Substitutions in a minibinder against a Uma2 family endonuclease

The target was a Uma2 family endonuclease from a Cytophagales bacterium, or possibly one domain of it: MTSPAISLKERYTYKDYLTWGDEERWELIDGVAYNMSPGPNTKHQFISQELSGIIWSFLKGKSCRVVTAPFDVRLPKAGQSEDETDTVVQPDVAVFCDPKKFVKQGAIGAPDWVIEVLSPSTATKDLHLKGFLYQSHGVREYWIVDPEKEQVIVHRLNEELQRYTLPQFYDRTDSLTSAVLPELTISLDEIFKAAA

The starting design was a minibinder of 77 residues: MKKIIASFTEEGIEVKLIEDDGVYYFLLTDEDGDEYEVEVEEDDVEEFYYIAASSDKSIEDVIFFSLSLVLYIIKNR

The predicted pose of the binder on its target:
């Protein structure tokens, strides 16, 4: 998910993205295609599943919804039509609290909360820099989960300034609450035990 | 000679991106005055400029998100 692998045309859109088939997973960021193959390893999947399961269980009977990759999230810039959007991401776990963002093919518009889990195929720098993308589209909370170092890095949007505050670092001895779901507390020990 | 490419202060932490004879590094000075250097690859700096240009943002705005990587490196030393 760190380098383009498609023979480049000048700039790709979602319309182009739809022609690439289902054999490989791609993200599109500001018109540049990134190949997300090979897929995540076992440890990554266990952590993603544990997080999504905890969130899903909490959300029963509530208005927010959690989704997991593969799931296309289009992040249009002002004036872009749905098919001309040049940014399409597939977050490992995403929470949406505005149901109007769901469409037939994924979602259009920013999730309220994004969780990305590091894997051996992911360049660490790319997930940290992806924070810029999520901030610019108003994602209220962005978590980077490191299974190997057993850390979670949290970016929270200061809604008055429209930018993330300094990142906060947590380890497996901590419990976390997202501002998006303030009544849900997640034990990081339980998350990282699930990947052991 | 050292050239300061970008500089900002956030929550009491001063961050500079410095180029010195083709070597790029972040210099972070924390609230206690302790300094940390984290070398970055030229390709990463080129990516910062690409992102800034494509998003119509300053290089300082883009490298703010490199701060999470810098802090990650420092904390995991």
């Amino acid at each position: 998910m760190t380098s383009p692998a498609i023979s480049l045309k000048e700039r790709y859109t979602y319309k182009d993205y739809l022609t690439w088939g289902d054999e490989e997973r791609w993200e599109l960021i500001d018109g540049v295609a990134y190949n997300m193959s090979p897929g995540p390893n076992t440890k990554h999947q266990f952590i993603s599943q544990e997080l999504s399961g905890i969130i899903w269980s909490f959300l029963k009977g509530k208005s927010c919804r959690v989704v997991t990759a593969p799931f296309d999230v289009r992040l249009p810039k002002a004036g872009q039509s749905e098919d001309e959007t040049d940014t399409v991401v597939q977050p490992d776990v995403a929470v949406f609290c505005d149901p109007k963002k769901f469409v037939k093919q994924g979602a259009i518009g920013a999730p309220d909360w994004v969780i990305e889990v590091l894997s051996p195929s992911t360049a660490t720098k790319d997930l940290h820099l992806k924070g810029f993308l999520y901030q610019s589209h108003g994602v209220r909370e962005y978590w980077i989960v490191d299974p190997e170092k057993e850390q979670v890095i949290v970016h929270r949007l200061n809604e008055e300034l429209q930018r993330y505050t300094l990142p906060q670092f947590y380890d497996r001895t901590d419990s976390l609450t997202s501002a998006v779901l303030p009544e849900l507390t997640i034990s990081l020990d339980e998350i990282f035990k699930a990947a052991a | 000679m050292k050239k300061i490419i970008a500089s900002f202060t956030e929550e009491g932490i001063e961050v500079k991106l410095i180029e010195d004879d083709g070597v790029y590094y972040f210099l972070l000075t924390d609230e206690d005055g302790d300094e940390y250097e984290v070398e970055v690859e030229e390709d990463d700096v080129e990516e910062f400029y690409y992102i800034a240009a494509s998003s119509d943002k300053s290089i300082e705005d883009v490298i703010f998100f490199s701060l999470s990587l810098v802090l990650y490196i420092i904390k995991n030393r």

The site centred on a target helix bearing H128, L129 and F132, flanked by strands and loops carrying Y164, L166 and F169. The binder met it with two helices and the region around its own E10 and E11. Nothing here was measured; every structure and outcome was predicted. Each trial altered the working design, the best found up to that point.

Trial 1 combined S55E in the binder's first helix with F64W in its second. S55 had rested against target F132, and F64 against target L166. The variant was predicted to bind about as well as the working design and was not adopted. E55 formed a salt bridge with target K77 but approached the like charge of D30, effects that may have cancelled. W64 lay against target Y164 and T165.

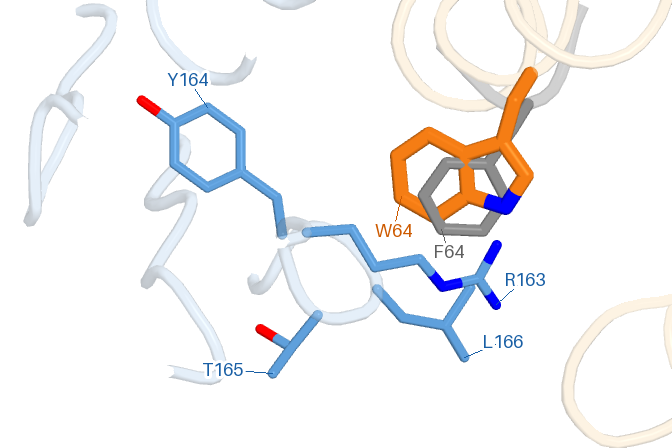
F64W near target Y164, T165 and L166, with the old side chain gray, the new one orange and the target blue. In every panel, a dashed line is a polar contact in that particular model; only those that persist from model to model count as bonds in the text.

Trial 2 introduced E47Q and Y72W. E47, in the first helix, had sat near the like-charged target D126. Y72, in the second, had lain among target T124, H128, K149, I153 and F169, hydrogen-bonding to D146. The complex was expected to be less stable, and the pair was rejected. No reliable binding geometry emerged. Tryptophan lacks the tyrosine hydroxyl and may have fitted poorly, although E47Q could also have been responsible.

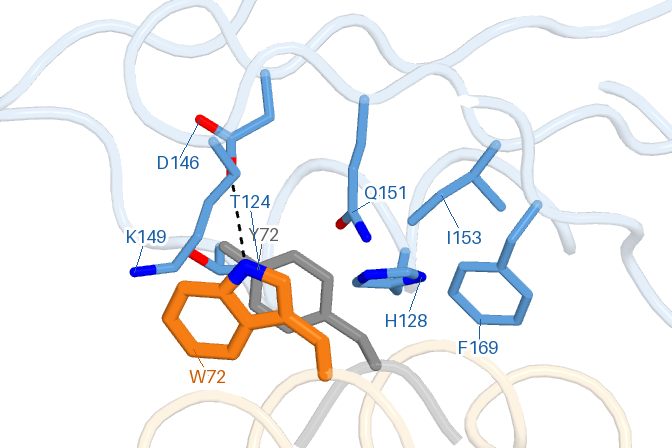
Y72W among target H128, D146, I153 and F169.

Trial 3 tested E10F in the first strand and D44L in the first helix. E10 had formed a salt bridge with target R163, and D44 with target K125. Predicted affinity diminished, and neither was kept. The complex could not be modelled with confidence, but exchanging charge partners for hydrophobic residues was a plausible cost.

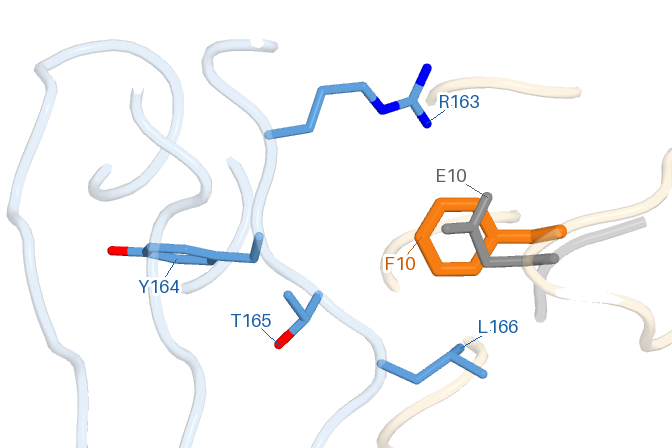
E10F beside target R163 and L166.

Trial 4 paired I51M in the first helix with K57V in the following loop. Both original residues had touched target F132. Modelled binding was better, and the variant became the working design. M51 reached target L129 as well as F132, while V57 stayed against F132. A flexible methionine and an uncharged valine probably suited this hydrophobic patch, though their contributions were not separated. Binder E47 also gained a salt bridge with target R11.

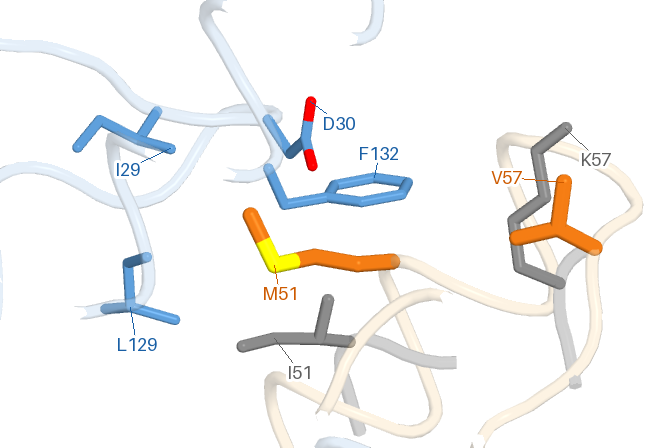
I51M and K57V near target L129 and F132.

Trial 5 made D34N in the fourth strand and F48Q in the first helix. D34 had no consistent target contact, whereas F48 had lain against target H128 and L129. This binder was predicted to underperform the working design and was discarded. Its placement was uncertain, so the contacts could not show which substitution mattered.

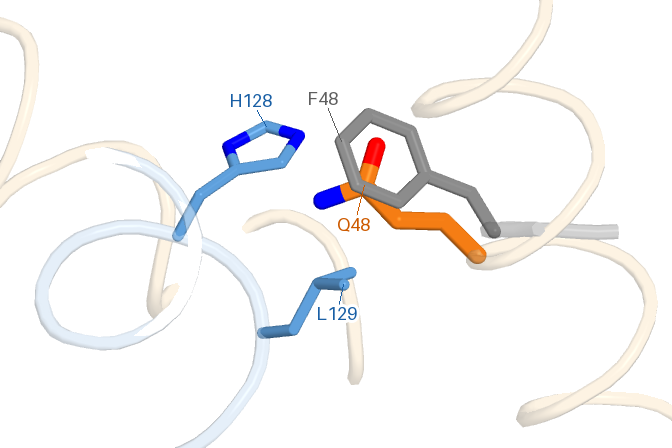
F48Q beside target H128 and L129.

Trial 6 examined S55N and K75R. S55 had touched target F132, and K75, late in the second helix, target F169. The pair made no clear difference to computed binding and was set aside. N55 added a hydrogen bond to target D30, and R75 remained on F169. As in trial 1, a new polar contact at position 55 brought no evident benefit.

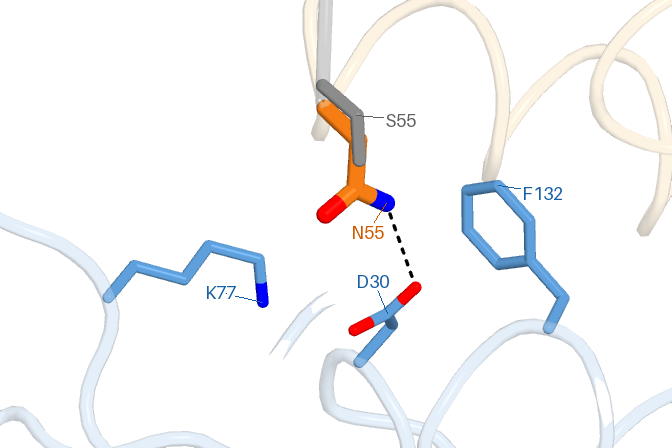
S55N near target D30, K77 and F132.

Trial 7 joined L69G to K75R, both in the second helix. L69 had by now settled against target L127, with K75 still on target F169. The variant behaved in the predictions as an equivalent binder and was not retained. G69 made a backbone-to-backbone hydrogen bond with target L127, and R75 again met F169. That bond may have offset the missing side chain, although binder E10 also lost its salt bridge.

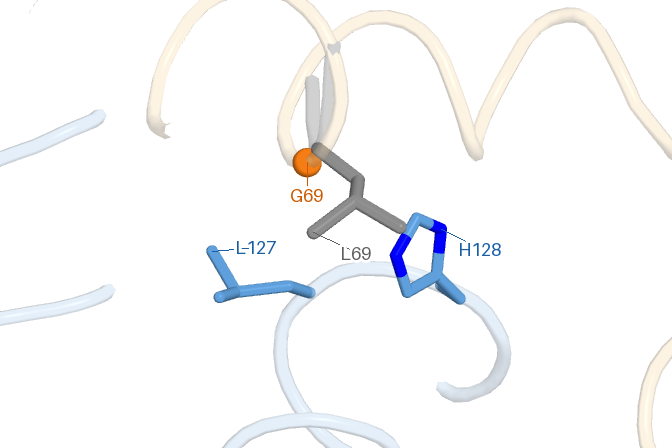
L69G beside target L127 and H128.

Trial 8 introduced Y50F and L69F. Y50, in the first helix, had contacted target R11 and D30, and L69 had contacted target L127. The complex was expected to be as stable as before, leaving the working design unchanged. F50 additionally reached target I6, and F69 reached target H128, while the E10 salt bridge again disappeared. Position 69 seemed tolerant of very different sizes.

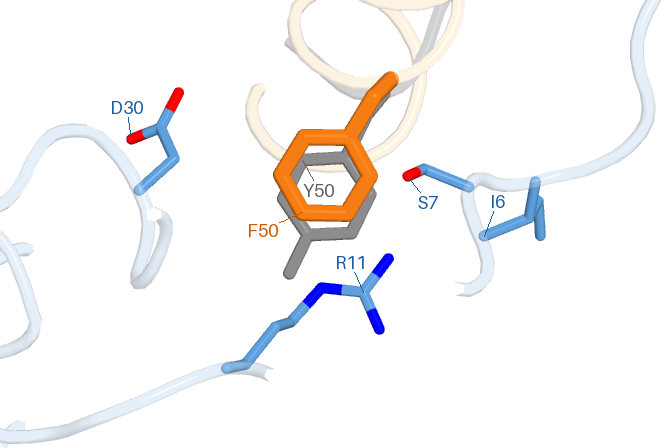
Y50F near target I6, R11 and D30.

Trial 9 tested E47Y and L67Y. E47 had formed salt bridges with target K9 and R11, despite the nearby D30, and L67, in the second helix, had touched target L166. Predicted affinity fell, and the pair was dropped. No dependable model resulted. As in trial 2, position 47 had lost its charge, which suggested a preference for an acid without establishing one.

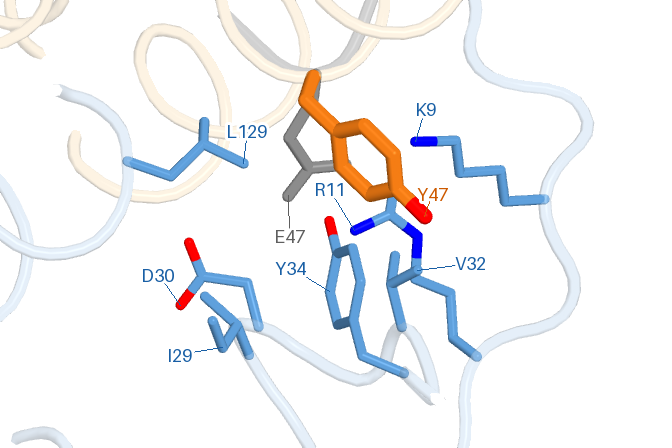
E47Y, laid onto the earlier design's pose, near target K9, R11, D30 and L129.

Trial 10 combined Y49I in the first helix with V62W in the second. Y49 had rested on target P4, and V62 on target F132. Modelled binding was far worse, and both were rejected. The binder could not be placed reliably. Tryptophan may have crowded F132, or isoleucine may have been a poor replacement for a ring against proline.

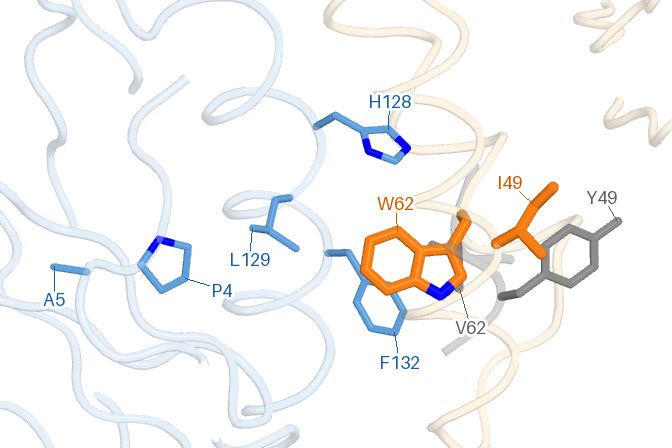
V62W and Y49I with target P4, L129 and F132.

Trial 11 made Y24F and F65A. Y24, in the third strand, had no persistent target contact. F65, in the second helix, had spread across target H128, G131, F132, Q135, H155 and Y164. This binder was predicted to outbind the working design and replaced it. F24 stayed clear of the target, and A65 touched only F132. However, binder S66 gained hydrogen bonds to the backbone of target H128 and F132, and L69 gained one to the backbone of target L127. Removing the ring probably let the helix sit closer, though an effect of Y24F was not excluded.

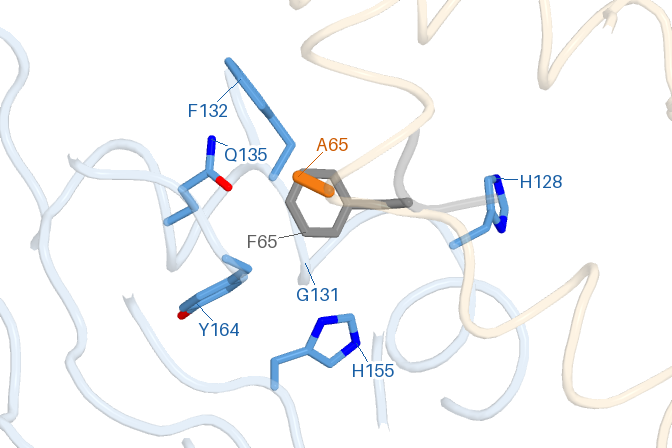
F65A among target H128, F132, Q135, H155 and Y164.

Trial 12 introduced A65R and L69V. A65 had touched target F132, while L69 had contacted target L127 and H128 and held the backbone bond. The pair made predicted binding far weaker and was discarded. No credible arrangement was obtained. Renewed bulk at position 65 was the likelier cause, since position 69 had accepted glycine and phenylalanine, but valine's poor helix propensity may have contributed.

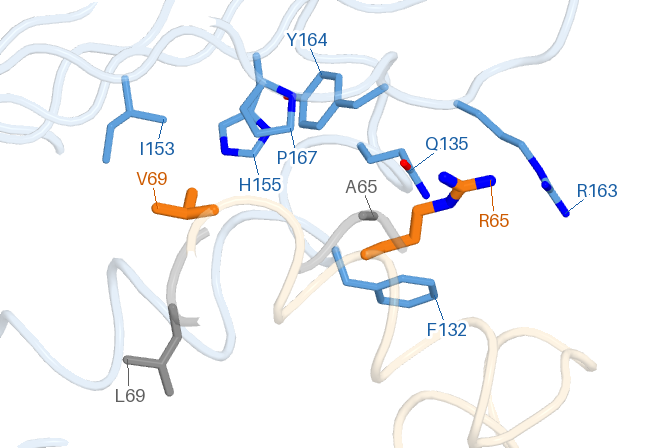
A65R and L69V with target F132, Q135, H155 and Y164.

Trial 13 tested D44T and Y50E. D44 had been hydrogen-bonded to target H128, and Y50 had lain against target I6, R11 and D30. The variant was computed to be an equivalent binder and was not carried forward. T44 still touched H128, and E50 hydrogen-bonded to target S7. Polar contacts were gained and lost elsewhere, apparently in balance.

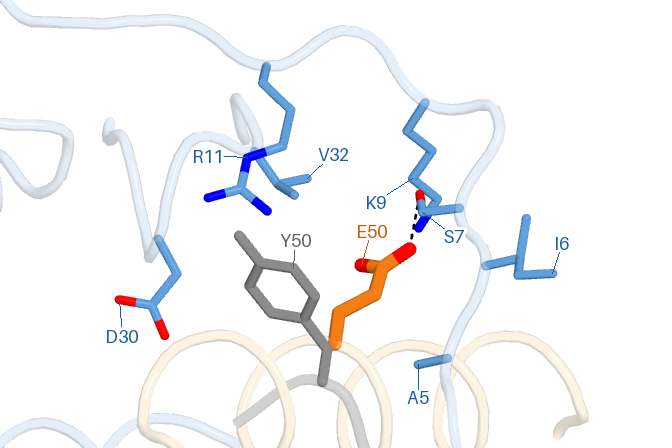
Y50E near target I6, S7, R11 and D30.

Trial 14 paired E47D with S68A. E47 had touched target L129 near the like-charged D30. S68, in the second helix, had contacted target L127 and hydrogen-bonded to H155. The complex was expected to be more stable, and this became the working design. D47 formed a salt bridge with target K9 and a hydrogen bond to H128, while A68 only grazed a largely hydrophobic surface including target L127, I144 and I153. Binder Y50 and S54 gained hydrogen bonds to target D30. The shorter acid may have eased repulsion, and alanine favors helices, but neither was tested alone.

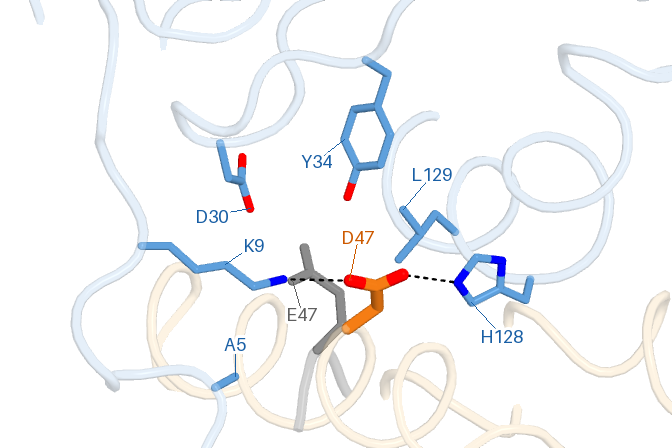
E47D near target K9, D30, H128 and L129.

Trial 15 revisited F48Q and K75R. F48 had rested on target H128, and K75 on target F169. Predicted affinity improved greatly, and both were kept. Q48 hydrogen-bonded to the backbone of H128, as did binder E11 to that of target L166, while R75 stayed on F169. Because K75R had appeared in neutral variants, the glutamine was the likelier contributor. Its poor showing in trial 5 may have reflected D34N or the earlier background, which still carried F65, E47 and S68.

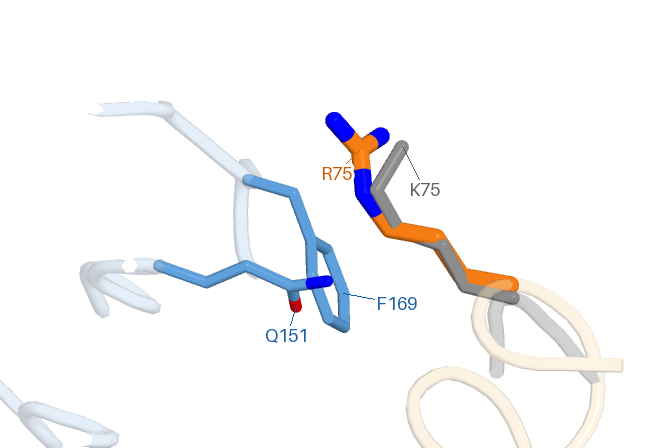
K75R beside target Q151 and F169.

The best design overall carried Y24F, E47D, F48Q, I51M, K57V, F65A, S68A and K75R. Its interface was modelled with confidence, and it was predicted to bind far better than the starting design.

Its sequence was: MKKIIASFTEEGIEVKLIEDDGVFYFLLTDEDGDEYEVEVEEDDVEDQYYMAASSDVSIEDVIFASLALVLYIIRNR

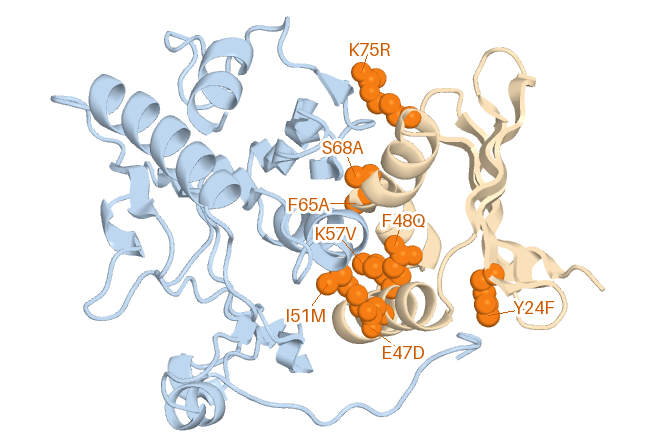
The whole final complex, with the target pale blue, the binder pale orange and side chains differing from the start as orange spheres.

Overall, the predictions favored close approach to the target helix. Small residues at binder positions 65 and 68 accompanied hydrogen bonds from S66 and L69 to the target backbone, which glutamine at 48 also engaged. Target F132 was best served by modest hydrophobic side chains at binder positions 51, 57 and 62, and target K9 by a short acid at 47. Binder Y72 against target D146 and F169, E10 against R163, and Y49 against P4 persisted throughout the adopted designs, while positions 50, 55 and 75 tolerated alternatives. The predictions disfavored variants with bulk at 62 or 65, tryptophan at 72, an uncharged residue at 47, or hydrophobic residues at both 10 and 44, although each of these cautions rested on paired substitutions.